Interviewer: The target is a DUF4054 domain-containing protein from Oscillospiraceae, with this sequence: MSLKNVTDRFLMLSGLGESDLKRWTPLCRDSLEYIESRLKNKDNSNENVCRISSAAAALAYYSYCLTTGTSGNPKRFKAGDIEIEQDYTQLTESAKALWLCEKEKISDLLKEEGFYFGRIIT
The binder is a nanobody, numbered straight along its chain, and it starts as: EVQLVESGGGLVQAGGSLRLFCAASGFTVSNHNMAWLRQAPGKRREWVALILRDGSTYYADSVKDRFTISRDNAKNTVSLQMNSLKPEDTAIYFCARFGGPRNFLWGQGTQVTVSS

The two are predicted to dock like this:
């Protein structure tokens, strides 16, 4: 149930479709399990479950951007009057910002050890 | 043609307010995650505010409680209301659409200058 909330939000963040879930559900699961292992309490209200799921989705999205960004080069090109810039560095930094905001929003639910250094999983 | 065009920038006194607008064409803003970023002289581009497809909003600590991102689905625009402006808010402000690498798009920007 919580995993479905994470995968739904991950698709919203990434712009991927349901056909991509088989490939990326393991990343979403790992991100959720990472956060859950660091929670003060295992029994959480519906509001807290939503916040936890949102943070897990943001972590999964950041991990996804790192995986896809490290495999490609930044690109620049023009389309009409607006420069369309495909920049993996900027995308990855934006995804990191989102994750850090979401992490801060659940900081009241997390153990006081202060940080999560887990590997970013492909 | 898919594009974003920012407007509403200008010169304003410290403590004042401005409202920026981002007009989208070629796609519907409510179907995408949208952002405002800014680049001050000599600095790297930084994020300012996000509005996700589901309506959730996020702000950088430096602008929290002063700036408000919103969208107007009828006009297909995203806006940034900027209150209590400070000289350090001086920058070129960019509207962006984000998601995966192929969905990233931004406009040419609008200048905001805050004088003391």
């Amino acid at each position: 149930m919580s995993l479905k909330n994470v995968t739904d939000r991950f698709l919203m963040l990434s712009g991927l479709g349901e056909s991509d879930l088989k490939r990326w559900t393991p990343l979403c699961r790992d991100s959720l399990e990472y956060i859950e292992s660091r929670l003060k309490n295992k029994d959480n209200s519906n509001e807290n479950v939503c916040r936890i799921s949102s943070a897990a989705a943001a972590l999964a999205y950041y991990s996804y951007c790192l995986t896809t960004g490290t495999s490609g080069n930044p690109k620049r090109f023009k389309a009409g009057d607006i420069e369309i810039e495909q920049d993996y560095t900027q995308l990855t930094e934006s995804a990191k910002a989102l994750w850090l905001c979401e992490k801060e929003k659940i900081s009241d639910l997390l153990k006081e050890e202060g940080f999560y250094f887990g590997r970013i999983i492909t | 043609e898919v594009q974003l065009v920012e407007s509403g920038g200008g010169l304003v006194q410290a403590g004042g307010s401005l409202r920026l607008f981002c007009a989208a064409s070629g796609f519907t803003v409510s179907n995408h995650n949208m952002a405002w970023l800014r680049q001050a002289p000599g600095k790297r581009r930084e994020w300012v505010a996000l509005i996700l497809r589901d309506g959730s909003t996020y702000y950088a600590d430096s602008v929290k409680d002063r700036f408000t991102i919103s969208r107007d689905n009828a006009k297909n625009t995203v806006s940034l209301q900027m209150n209590s402006l400070k000289p350090e808010d001086t920058a070129i402000y960019f509207c962006a659409r984000f998601g995966g690498p192929r969905n990233f798009l931004w406009g040419q920007g609008t200048q905001v200058t805050v004088s003391s």
How does the starting design sit?

Designer: It lies across a mostly helical surface of the target. Near the loop at Gly15 and Leu16, the binder's Asn33 side chain hydrogen-bonds to the backbone of target Met12 and Leu13, and Gly100 pairs backbone to backbone with Ser14. Asp54 forms a salt bridge with target Arg9, while Tyr58 hydrogen-bonds to Arg9 and Glu102. Leu50 and Trp47 cover the greasy patch around Leu98, and Phe104 and Trp106 rest against Gln90. All of this, poses and binding changes alike, is a model's computation rather than a measurement, so whether any version really binds is unknown.

Interviewer: Judge the mutant with proline in place of Asn33: does binding to the target drop?

Designer: Yes, it is predicted to drop, and the starting design stays the working design. Asn33 holds the backbone of Met12 and Leu13; with proline, the model finds no reliable pose. Proline's side chain cannot hydrogen-bond, which probably hurts in this setting.

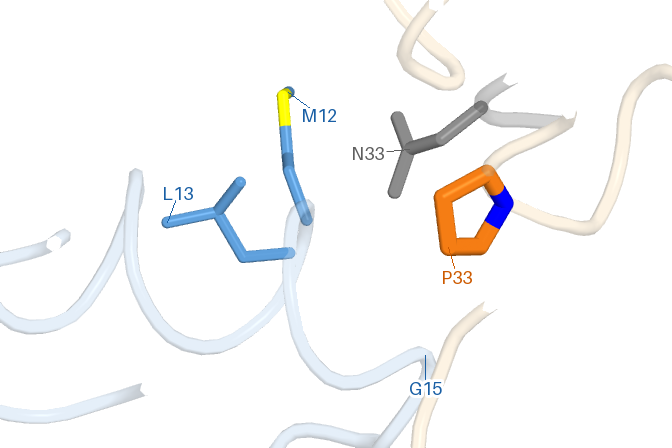
Proline in place of Asn33, near target Met12, Leu13 and Gly15, with the old side chain gray, the new one orange and the target's residues blue. The close-ups each come from a single predicted structure, whose polar contacts are dashed; the text follows the consensus of the predictions, so the two can differ.

Interviewer: I'd be much obliged if you could tell me whether isoleucine in place of Gly99 improves the affinity of this binder for the target.

Designer: No, predicted affinity drops, so the mutation is not kept. The backbone of Gly99 hydrogen-bonds to target Tyr61, and with isoleucine that contact is no longer modelled with confidence. A bulky side chain may simply crowd a spot where glycine has none.

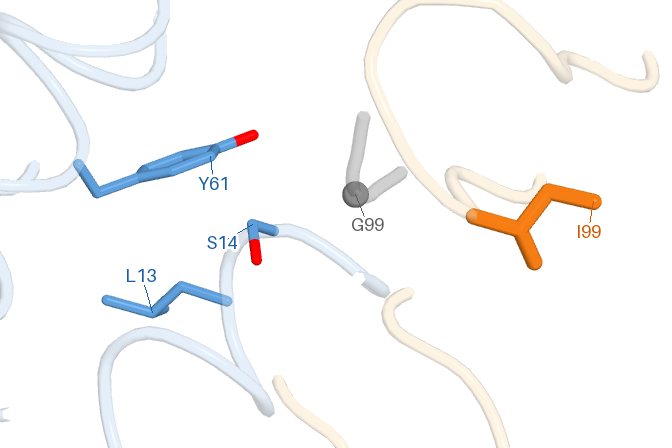
Isoleucine in place of Gly99, with target Leu13, Ser14 and Tyr61.

Interviewer: How should the mutant with tryptophan in place of Phe98 be ranked against the working design?

Designer: Far above it, by prediction, so Trp98 is carried forward. Phe98 only grazes target Tyr61. Trp98 lies against Gln90 and Leu91 and hydrogen-bonds to Ser94, likely because tryptophan pairs a large aromatic surface with a polar group. The pose also shifts: Arg45 gains a salt bridge with Asp87, while Leu50 loses its packing on Leu98.

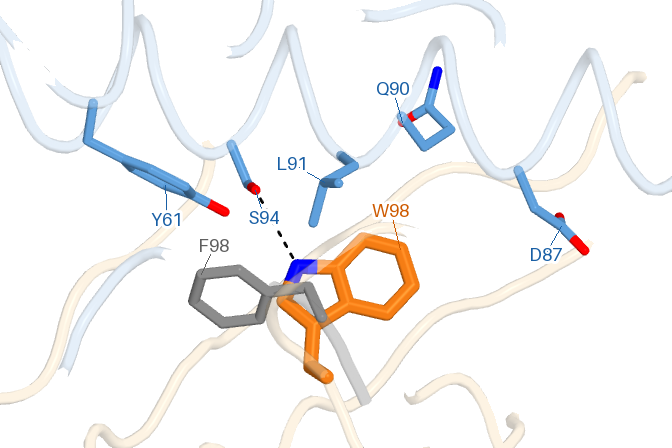
Tryptophan in place of Phe98, with target Tyr61, Asp87, Gln90, Leu91 and Ser94.

Interviewer: How would methionine in place of Gly99 change the binder's engagement with the target?

Designer: It is predicted to weaken engagement greatly, and Gly99 stays. Again the backbone contact with Tyr61 gives way to a pose the model cannot trust. Methionine is long and flexible where isoleucine is branched, yet both add bulk, which fits the idea that space is tight here.

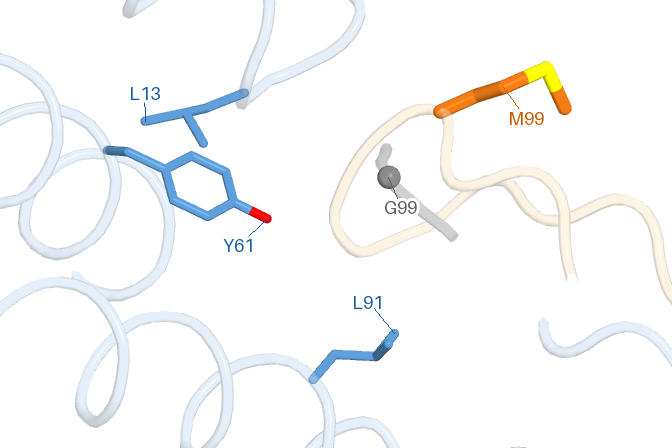
Methionine in place of Gly99, with target Leu13, Tyr61 and Leu91.

Interviewer: Up, down, or flat: binding after two mutations together, proline in place of Arg53 and alanine in place of Tyr58?

Designer: Down, the model expects, and neither is kept. Pro53 still touches Met12, as Arg53 does. Tyr58 packs on Leu98 and Cys101 and hydrogen-bonds to Glu102, whereas Ala58 keeps only Leu98. The small, nonpolar alanine gives up contacts, but the pair cannot be split into separate effects.

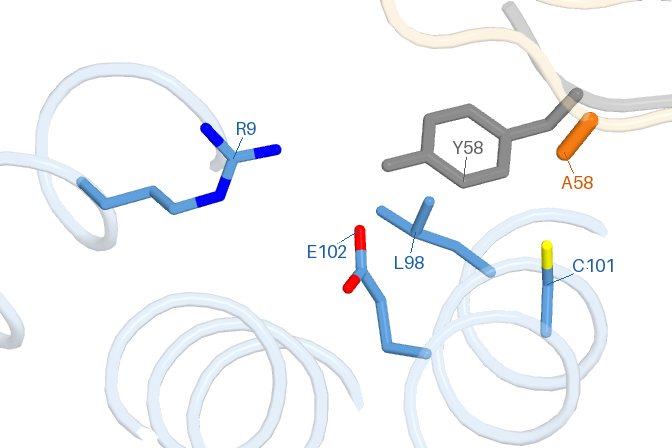
Alanine in place of Tyr58, with target Arg9, Leu98, Cys101 and Glu102.

Interviewer: Claim: the mutant with glycine in place of Ser56 and aspartate in place of Asn103 is a better binder than the working design. Agree or disagree?

Designer: Disagree; it is predicted to bind far worse, and the working design is unchanged. Ser56 sits at the edge of target Arg9 and Asn103 at the edge of Gly15, both with only slight contact. The mutant has no dependable pose, and such light contacts don't explain so large a loss or say which mutation matters more.

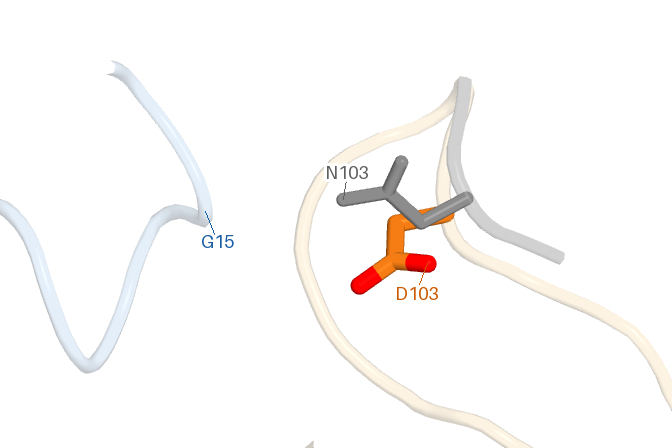
Aspartate in place of Asn103, beside target Gly15.

Interviewer: Judge the mutant with histidine in place of Trp98: does binding to the target drop?

Designer: Yes, and the predicted drop is large, so Trp98 stays. The tryptophan's packing on Gln90 and Leu91 and its hydrogen bond to Ser94 are replaced by no settled arrangement. Histidine is smaller and more polar, so it probably covers this patch poorly.

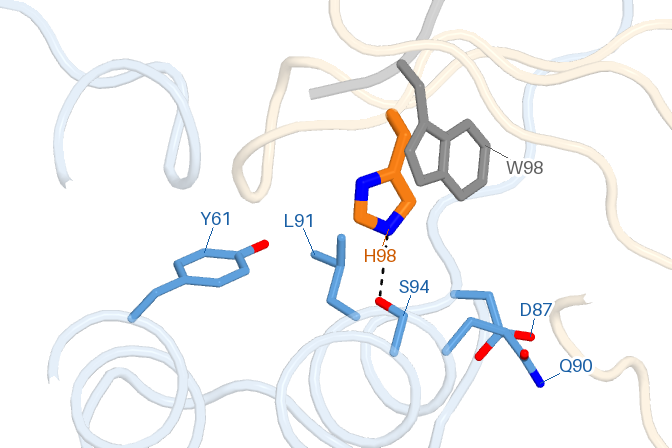
Histidine in place of Trp98, with target Tyr61, Asp87, Gln90, Leu91 and Ser94.

Interviewer: I'd be much obliged if you could tell me whether tyrosine in place of Asn33, together with threonine in place of Arg53, improves the affinity.

Designer: No, predicted affinity falls sharply, and both mutations are dropped. Asn33 holds the backbone of Met12 and Leu13, and Arg53 packs on Met12; neither replacement is placed with confidence. Tyrosine is much larger than asparagine and may not fit, but this pair alone cannot assign the blame.

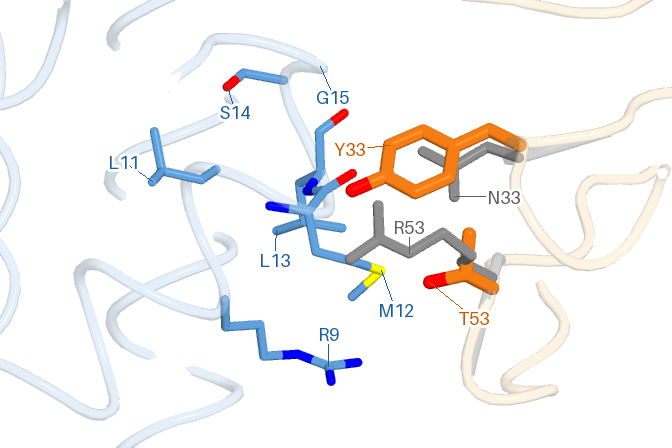
Tyrosine in place of Asn33 and threonine in place of Arg53, laid onto the earlier design's pose, with target Arg9, Leu11, Met12, Leu13, Ser14 and Gly15.

Interviewer: How should the mutant with only tyrosine in place of Asn33 be ranked against the working design?

Designer: Far below it, by prediction, so Asn33 remains. With Arg53 intact, the hydrogen bonds to Met12 and Leu13 still give way to an unreliable pose. Tyrosine at 33 is therefore harmful by itself in the model, probably through its size; what threonine at 53 adds stays unknown.

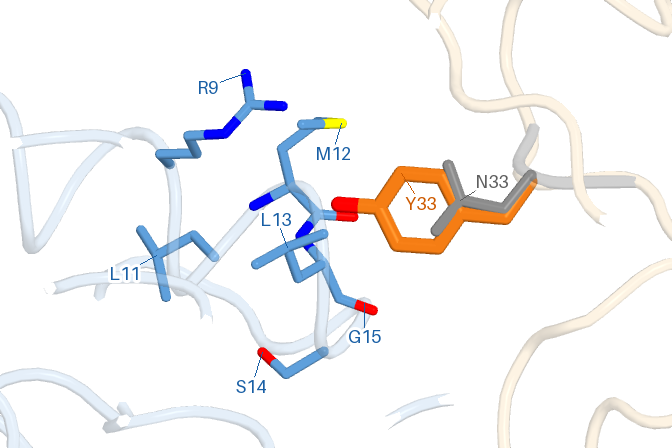
Tyrosine in place of Asn33, laid onto the earlier design's pose, with target Arg9, Leu11, Met12, Leu13, Ser14 and Gly15.

Interviewer: How would threonine in place of Ser56 change the binder's engagement with the target?

Designer: It is predicted to weaken engagement greatly, so Ser56 stays. Serine and threonine both make the same faint contact with target Arg9. The contacts offer no explanation for this result.

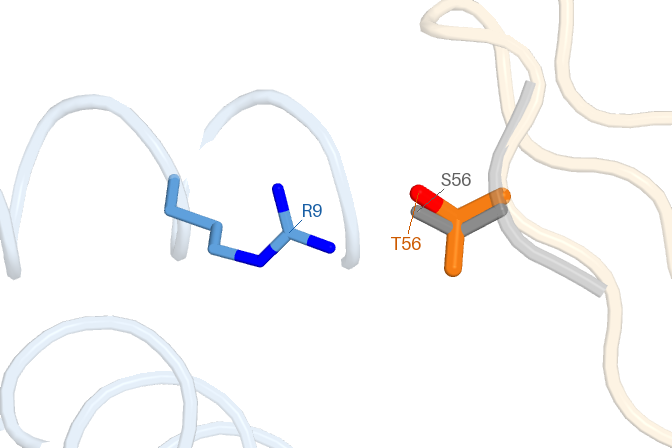
Threonine in place of Ser56, beside target Arg9.

Interviewer: Up, down, or flat: binding after serine replaces both Asp54 and Tyr58?

Designer: Down, and steeply, in the predictions; neither mutation is kept. Asp54 has its salt bridge with Arg9, and Tyr58 packs on Leu98 and Cys101 and hydrogen-bonds to Glu102. The model no longer places either position reliably. Serine has neither aspartate's charge nor tyrosine's ring, though the two losses cannot be weighed separately.

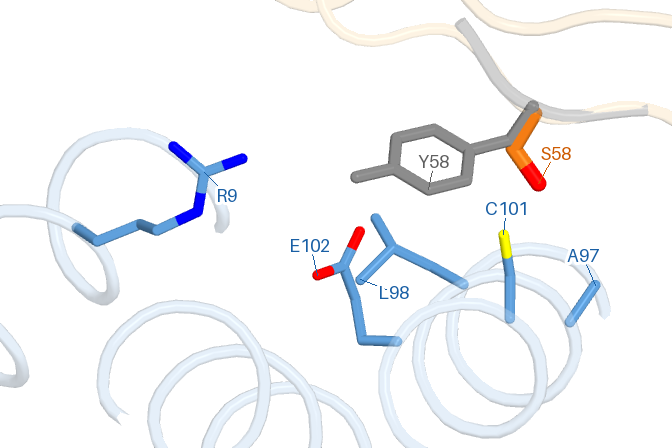
Serine in place of Tyr58, laid onto the earlier design's pose, with target Arg9, Ala97, Leu98, Cys101 and Glu102.

Interviewer: Claim: the mutant with proline in place of Asn33 and asparagine in place of Gly100 is a better binder than the working design. Agree or disagree?

Designer: Agree, it is predicted to bind better, and both mutations are carried forward. Pro33 gives up the hydrogen bonds to Met12 and Leu13 but packs on Gly15. Asn100 keeps the backbone pairing with Ser14, adds a side-chain hydrogen bond to that residue's backbone, and packs on Leu16 and Tyr64. The pose shifts too, costing Arg45 its salt bridge with Asp87. The new polar side chain probably helps, but the pair is untested apart here, and proline alone fell short in the starting design.

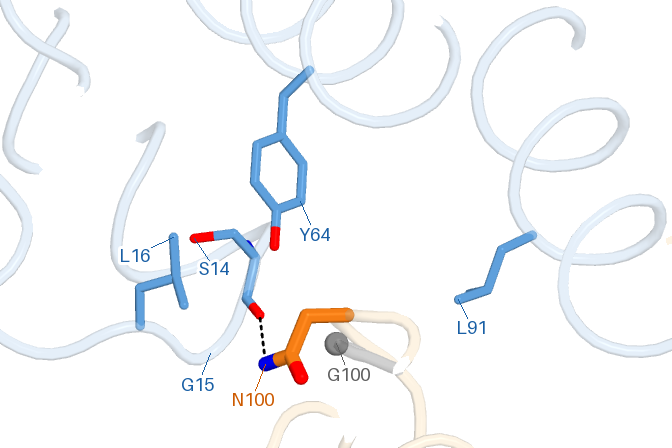
Asparagine in place of Gly100, with target Ser14, Gly15, Leu16, Tyr64 and Leu91.

Interviewer: Judge the mutant with lysine in place of Leu50 and leucine in place of Phe104: does binding to the target drop?

Designer: Yes, by a large predicted margin, and neither is kept. Leu50 lies lightly against Leu13 and Leu98, while Phe104 packs on Asp87, Gln90 and Leu91; the mutant has no trustworthy pose. A charge near greasy residues and the loss of an aromatic ring could each hurt, and the model doesn't separate them.

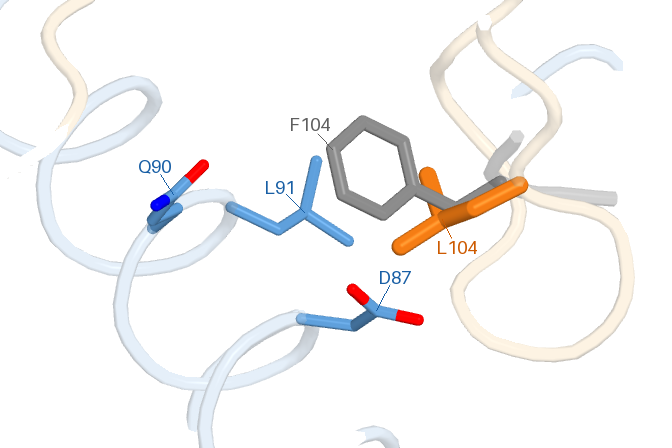
Leucine in place of Phe104, with target Asp87, Gln90 and Leu91.

Interviewer: I'd be much obliged if you could tell me whether tyrosine in place of Ser56 improves the affinity.

Designer: Yes, predicted affinity improves, and Tyr56 joins the working design. Ser56 now hydrogen-bonds to target Arg9; Tyr56 packs on it instead. The broad aromatic ring likely offers the arginine more surface than serine can. Trp106 also gains packing on Asp87.

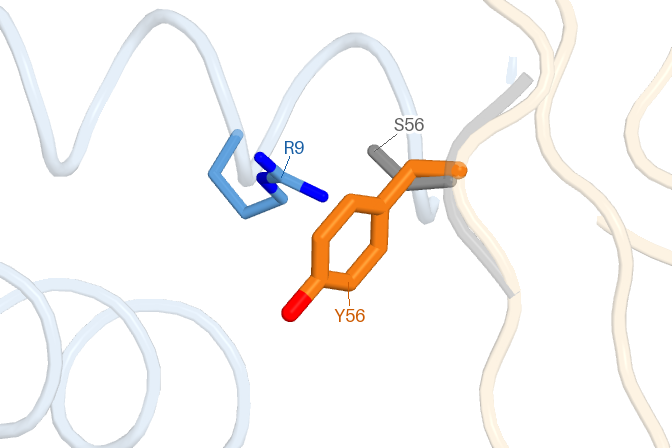
Tyrosine in place of Ser56, with target Arg9.

Interviewer: How should the mutant that returns asparagine to position 33, in place of Pro33, and puts phenylalanine in place of Trp98 be ranked?

Designer: Far below the working design, by prediction, so Pro33 and Trp98 stay. Asn33 regains its hydrogen bonds to Met12 and Leu13, while Pro33's packing on Gly15 goes. Phe98 still packs on Tyr61 and Leu91 but loses tryptophan's hydrogen bonds to Tyr61 and the Leu13 backbone, as it has no polar group to make them. Tyr56 also leaves Arg9. The shares of the two mutations remain unresolved.

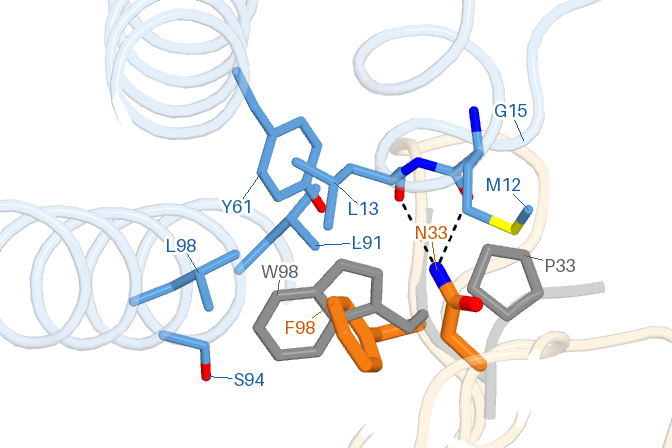
Phenylalanine in place of Trp98 and asparagine in place of Pro33, with target Met12, Leu13, Gly15, Tyr61, Leu91, Ser94 and Leu98.

Interviewer: How would glutamate in place of Asn100 change the binder's engagement with the target?

Designer: It is predicted to weaken engagement, so Asn100 stays. Asn100 bonds with Ser14 and packs on Tyr64. In the mutant the binder adopts a different pose, where Glu100 meets the target's Tyr34 and Trp99 and forms a salt bridge with its Lys103. The added negative charge may favor that alternative.

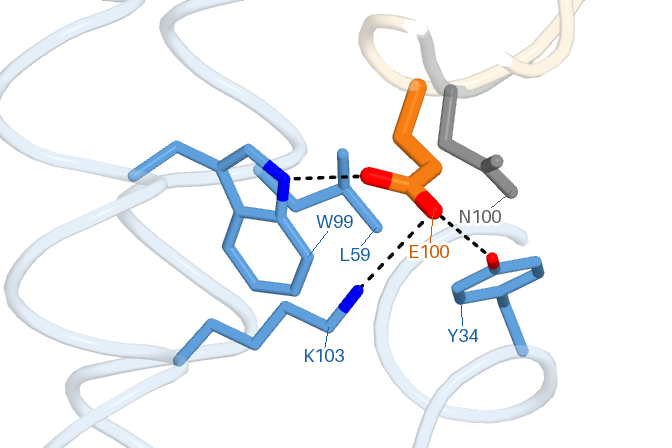
Glutamate in place of Asn100, with the old binder laid onto the new pose and target Tyr34, Leu59, Trp99 and Lys103 shown.

Interviewer: Which design finishes best, then?

Designer: The one carrying Pro33, Tyr56, Trp98 and Asn100, predicted to bind far better than the start, with a confident modelled interface. Its sequence is: EVQLVESGGGLVQAGGSLRLFCAASGFTVSNHPMAWLRQAPGKRREWVALILRDGYTYYADSVKDRFTISRDNAKNTVSLQMNSLKPEDTAIYFCARWGNPRNFLWGQGTQVTVSS

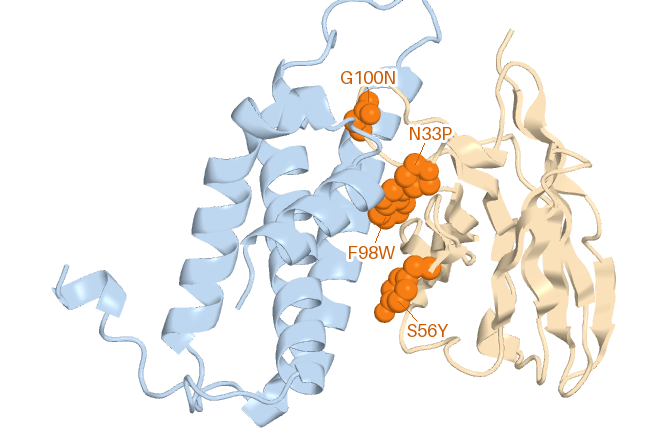
The whole final complex, with the target pale blue, the binder pale orange and the side chains that differ from the start as orange spheres.

Interviewer: So what does this target want from a binder?

Designer: The predictions favor tryptophan at 98, a large aromatic that can also hydrogen-bond, set among Tyr61, Leu91 and Ser94. Histidine there does badly alone, and phenylalanine does worse in both comparisons, though one includes a change at 33. Keep glycine at 99, since both bulky replacements fail. At 100, a neutral polar asparagine suits Ser14, while glutamate goes with a different pose.

At 56, tyrosine against Arg9 is favored; threonine fares badly for reasons the contacts don't show. Position 33 depends on its surroundings: avoid tyrosine, and treat proline as promising only alongside Trp98 and Asn100. Keeping Asp54, Tyr58, Leu50 and Phe104 looks prudent, since every mutant altering them loses, but those changes came in pairs, so their individual weight is uncertain. In short, the predictions favor aromatic surface over the helices, a compact polar contact at the Ser14 loop, and no added bulk at 99.